The target is the ribonuclease P protein component from Selenomonadaceae.

Target sequence: MNKLRYTLPRARMIKRRGDFQLVYHKGRSVPGRRMILYVLRDPRVAGKVGFAAGKKLGCAAVRSRTKRLMREAYRLMQHDLRQDVGILLVGRAGLAACKMQDAADELRNLARRAKILAAGRTARAEEQL

Starting nanobody, numbered sequentially along the chain: EVQLVESGGGVVQPGGSLRLSCAASGFNFEYSAMSWVRQAPGKGPEWVSSISGDGDTSLYADSVKGRFTISRDNSKNTLYLQMNSLRPEDTALYYCARDGGLDLFDGFDYSSQGTLVTVSS

Every structure here is a prediction, and every verdict on binding is computed from those structures rather than measured.

We begin with Y31D+T57V+D103S, after which the predicted affinity for the target is lower. In the starting design, our baseline, Y31 in the binder's CDR1 loop rests against target R28 and makes backbone hydrogen bonds to target S29. T57 in CDR2 hydrogen-bonds to target R113, while D103 in CDR3 has no stable partner. The variant cannot be placed reliably on the target, and this step alone cannot divide the blame.

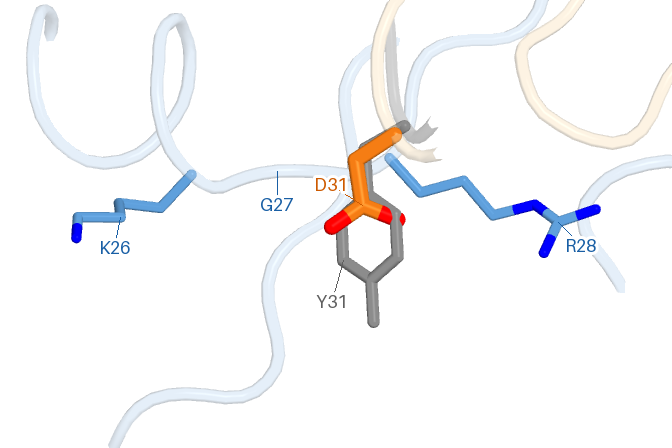
Y31D is shown with the old side chain in gray, the new one in orange, and target K26, G27 and R28 in blue. These views use one predicted model apiece and draw its polar contacts as dashes; a bond that most other predictions lack is treated as absent in the text.

Now take Y31D by itself. The computed verdict is destabilizing for binding, and again no trustworthy complex emerges. So this substitution is enough to do harm, perhaps because a short carboxylate cannot replace the broad ring lying against target R28, even though its charge complements arginine.

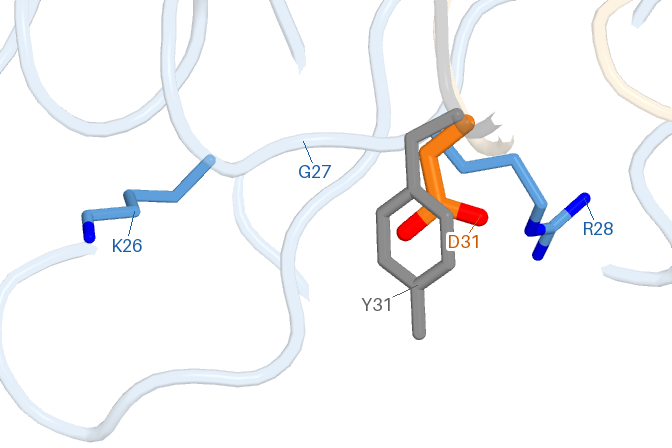
Y31D is shown beside target K26, G27 and R28.

The next step is I51Y in CDR2, and modeling suggests that it loosens binding relative to the baseline. I51 only grazes target P31, and the variant's placement is uncertain, so contacts explain little. This position usually faces into a nanobody's own fold, where a tyrosine may not fit.

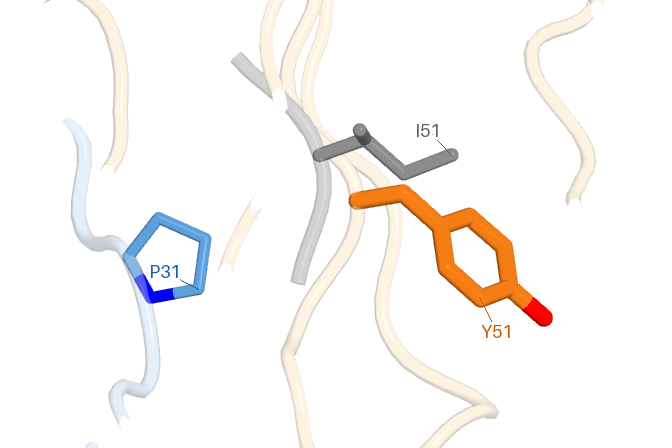
I51Y is shown near target P31.

With A33L in CDR1, the binder is expected to hold the target more loosely. A33 nestles against target S29 and P31, with a backbone hydrogen bond to that serine. We have no dependable geometry for the leucine, but a likely reading is that there is room here for little more than a methyl group.

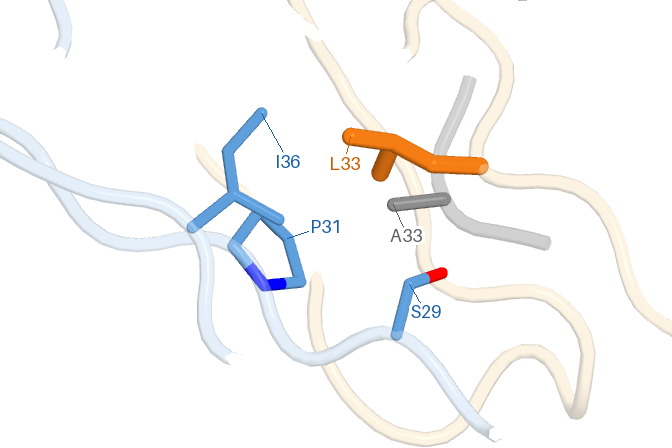
A33L is shown with target S29, P31 and I36.

Moving to CDR3, D106F+F108S+Y110E is predicted to be highly beneficial for binding. Beforehand, D106 merely brushes target K55 and K56, and F108 and Y110 make no lasting contact. Afterward, E110 lies against target Y24 and hydrogen-bonds to it, while F106 and S108 have no steady partner and binder S50 stops leaning on target P31. A carboxylate is a good acceptor for a tyrosine hydroxyl, which may contribute, but no substitution is tested alone. All three go into the new baseline.

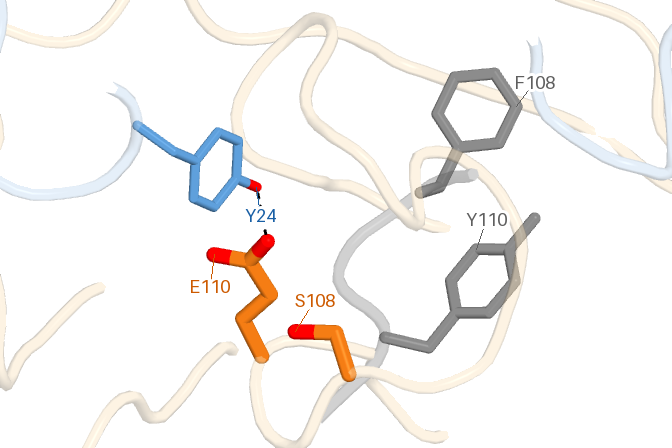
Y110E and F108S are shown with target Y24, the old binder overlaid on the new pose.

The predicted consequence of Y31N+G101F is greatly weakened binding. N31 keeps the main-chain pairing with target S29 and even touches target R28. In CDR3, G101 skims target Y24 and Y38, whereas F101 skims only Y24. These small differences do not explain so large a loss, and either substitution could be responsible.

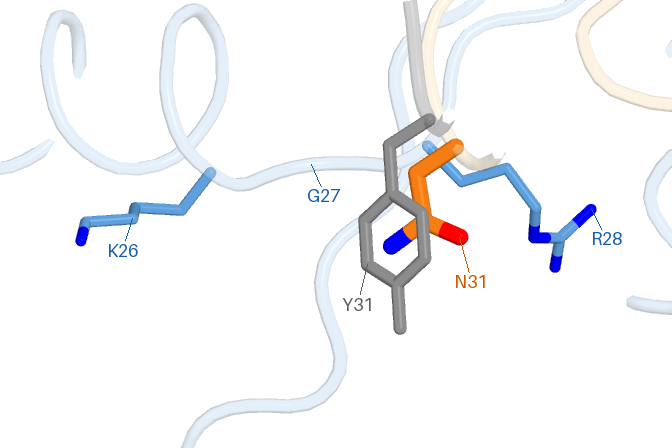
Y31N is shown beside target K26, G27 and R28.

After A33N+G100E, the computed affinity is far lower. In the baseline, A33 fits against target S29 and P31, and G100 in CDR3 lightly touches target Y24, I36, Y38 and V90. The variant has no reliable placement. Both substitutions enlarge very small residues, and glutamate brings charge toward a largely nonpolar patch, so crowding or a poorly solvated charge could be the cause.

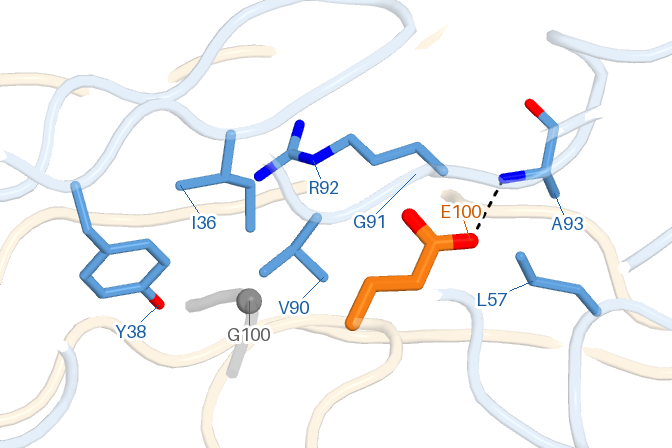
G100E is shown among target residues including I36, Y38, V90 and R92.

For D99L, also in CDR3, the modeled verdict is strongly destabilizing for binding. D99 sits against target I36 and forms a salt bridge with target R92. Leucine keeps the I36 contact and a backbone hydrogen bond to target Y38, and it reaches target P31, but the salt bridge is gone. The binder shifts: its Y31 meets target G27, its S50 loses a hydrogen bond to R92, and its R98 stops packing against target Y24 and H25. Extra nonpolar contact apparently cannot repay the lost polar interactions.

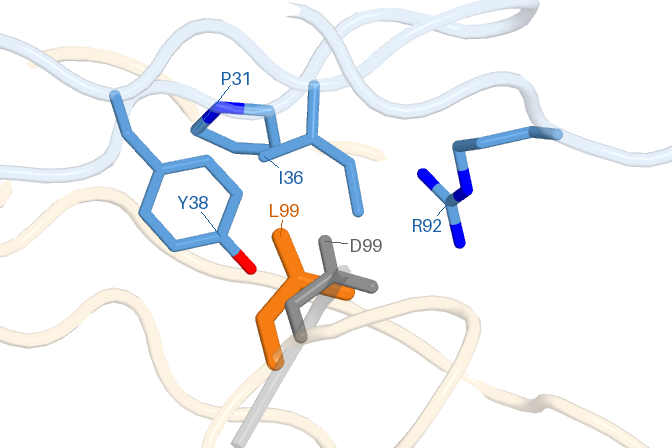
D99L is shown with target P31, I36, Y38 and R92.

Next comes G101W, and the modeled complex suggests much looser binding than the baseline. For all its size, tryptophan only brushes target Y24 and Y38, as glycine does. Meanwhile binder R98 loses its packing against target Y24 and H25, and binder E110 its hydrogen bond to Y24. The loop probably needs glycine's compactness or flexibility, which would also fit the step containing G101F.

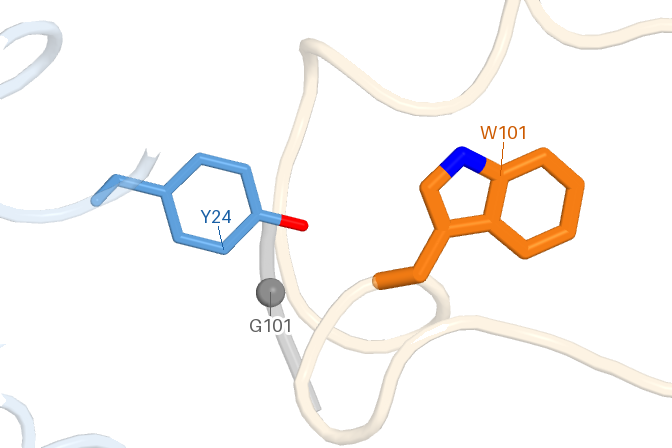
G101W is shown near target Y24, the old binder overlaid on the new pose.

With S52K+D54W+E110R, the binder is predicted to hold the target far more loosely. In the baseline, S52 rests on target P31, its CDR2 neighbor D54 has no regular partner, and E110 bonds to target Y24. The variant's contacts cannot be read with confidence. Each substitution makes the binder more positive, which plausibly suits this arginine-rich site poorly, though their effects cannot be separated.

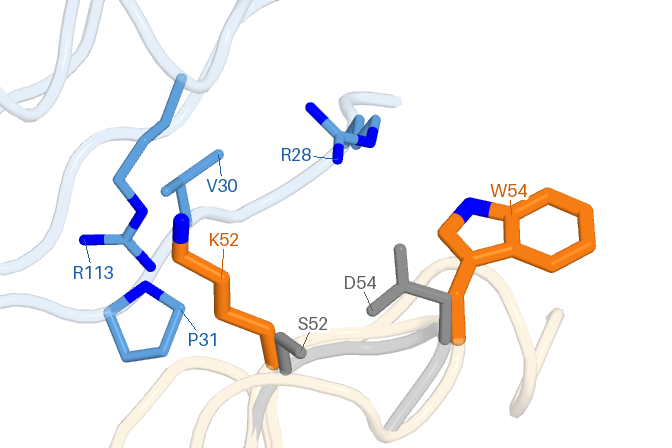
S52K and D54W are shown with target R28, V30, P31 and R113, the variant overlaid on the earlier design's pose.

The pair D54E+R98L is computed to be very harmful to binding. D54 has no steady contact to lose, but R98, at the base of CDR3, lies along target Y24 and H25 and hydrogen-bonds to the histidine. No reliable complex is available for the variant. Leucine's side chain cannot make that bond, so R98L is the likelier culprit, though it is not tested alone.

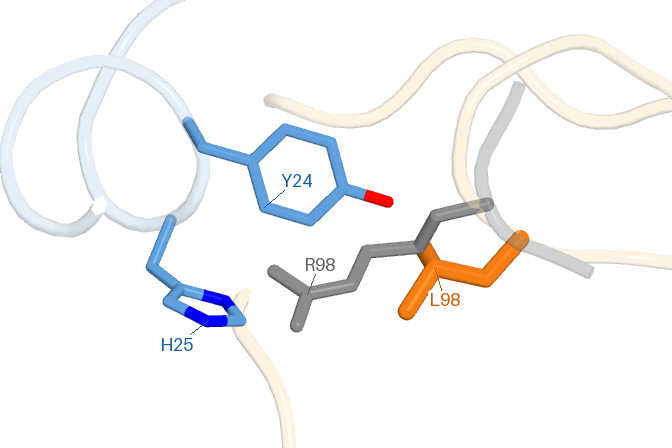
R98L is shown beside target Y24 and H25.

The expected consequence of G100Y is greatly weakened binding. Where glycine makes only glancing contact, Y100 presses on target Y24 and has backbone hydrogen bonds with target Y24 and Y38. But the binder moves, losing the bond from its S50 to target R92 and the packing of its R98 against target Y24 and H25. Local gains seem to come at the expense of the overall fit.

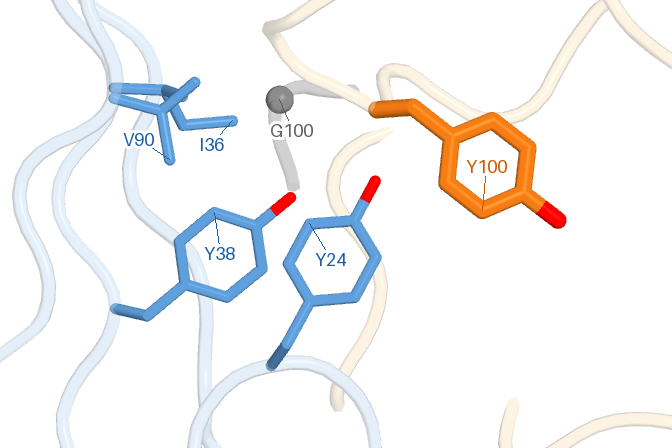
G100Y is shown with target Y24, I36, Y38 and V90.

After S32K in CDR1, the predicted affinity is higher. Serine hardly reaches target S29, whereas lysine hydrogen-bonds to the backbone of target Y24, H25 and G27. Carbonyls exposed at the end of a helix are natural partners for a long, positive side chain, which probably explains the gain. The binder also resettles. Its W47 meets target R33, its R98 stops packing against target H25, and its D99 trades contact with target I36 and a backbone bond to target Y38 for hydrogen bonds to S29 and Y38. K32 joins the baseline.

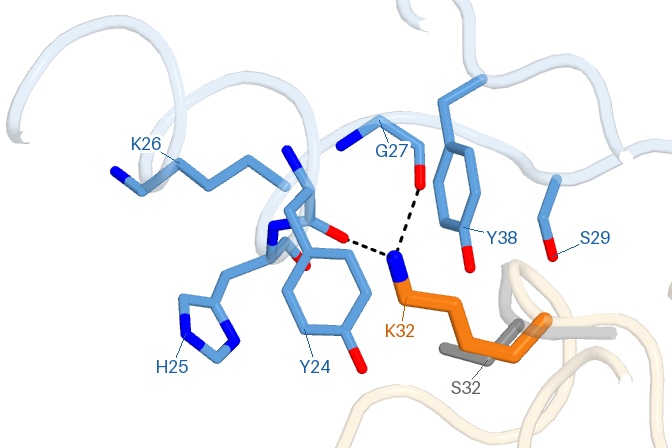
S32K is shown with target Y24, H25, K26, G27, S29 and Y38.

For R98K+D99M, the computed verdict is destabilizing for binding. R98 packs against and bonds to target Y24, but K98 only grazes target H25. M99 exchanges aspartate's hydrogen bonds to target S29 and Y38 for a backbone bond to Y38 and packing against target P31, I36 and R92. As the binder shifts, its W47 moves from target R33 to R92 and its L59 reaches R33, while its S50 and G100 lose hydrogen bonds to R92. This resembles the trade of polar bonds for packing seen with D99L, although either substitution may contribute.

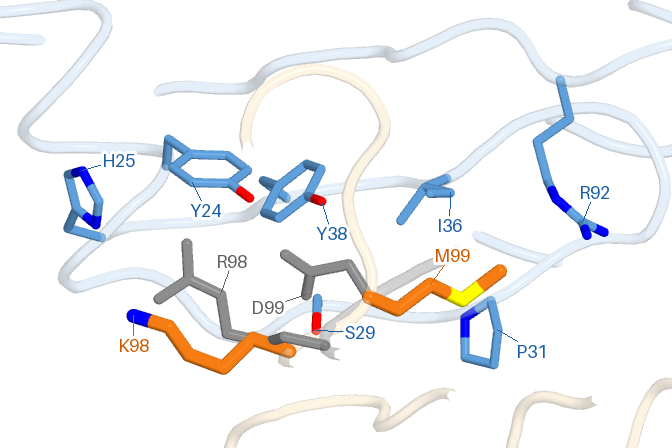
D99M and R98K are shown with target residues including Y24, H25, S29, Y38 and R92.

Now consider Y31F+S52D. The modeled complex suggests that it tightens binding relative to the baseline. F31 keeps the main-chain pairing with target S29 but no longer leans on target R28. D52 still rests on target P31 and adds a salt bridge with target R113. Elsewhere, binder R98 gains a hydrogen bond to the backbone of target Y24, and binder L104 settles against that tyrosine. The new charge pair is an appealing explanation, but the substitutions are only tested together, and both are kept.

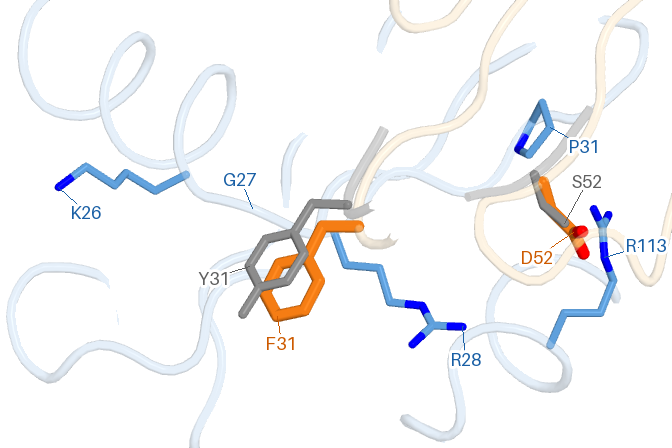
Y31F and S52D are shown with target K26, G27, R28, P31 and R113.

The best design overall therefore carries Y31F+S32K+S52D+D106F+F108S+Y110E. It is predicted to bind far better than the start, with a confidently modeled interface.

Final sequence: EVQLVESGGGVVQPGGSLRLSCAASGFNFEFKAMSWVRQAPGKGPEWVSSIDGDGDTSLYADSVKGRFTISRDNSKNTLYLQMNSLRPEDTALYYCARDGGLDLFFGSDESSQGTLVTVSS

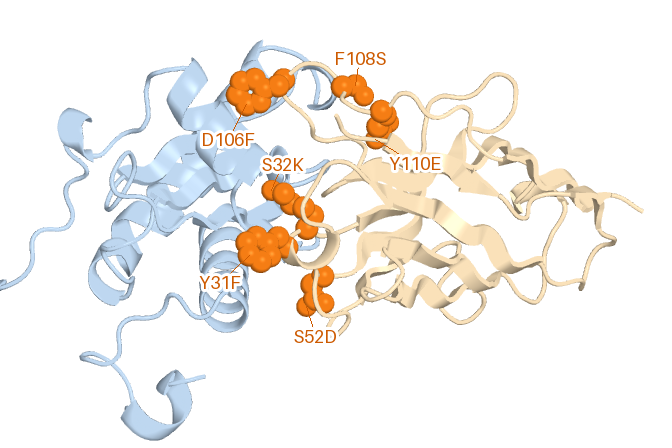
The whole final complex is shown with the target in pale blue, the binder in pale orange, and side chains that differ from the start as orange spheres.

So what does this target want? In CDR1, the predictions favor backbone pairing with target S29, an aromatic residue at binder position 31, a lysine at 32 that reaches the end of the target helix, and a small alanine at 33 against target P31.

They also favor acidic and polar groups facing the target's arginines. In the final model, binder D52 pairs with target R113, D54 with R28, and D103 with R92, which also bonds to binder S50.

In CDR3, they favor arginine at 98 against target Y24 and H25, aspartate at 99 bonding to target S29 and Y38, and glycines at 100 and 101. F106, S108 and E110 are favored as a set: in the final model F106 covers target F20, Q21 and Y24, while E110 is no longer a main contact.

What the predictions advise against is extra bulk at binder positions 33, 51, 100 and 101, aspartate at 31, and nonpolar replacements at 99. More tentatively, they disfavor replacing R98 or adding positive charge opposite the target's arginines.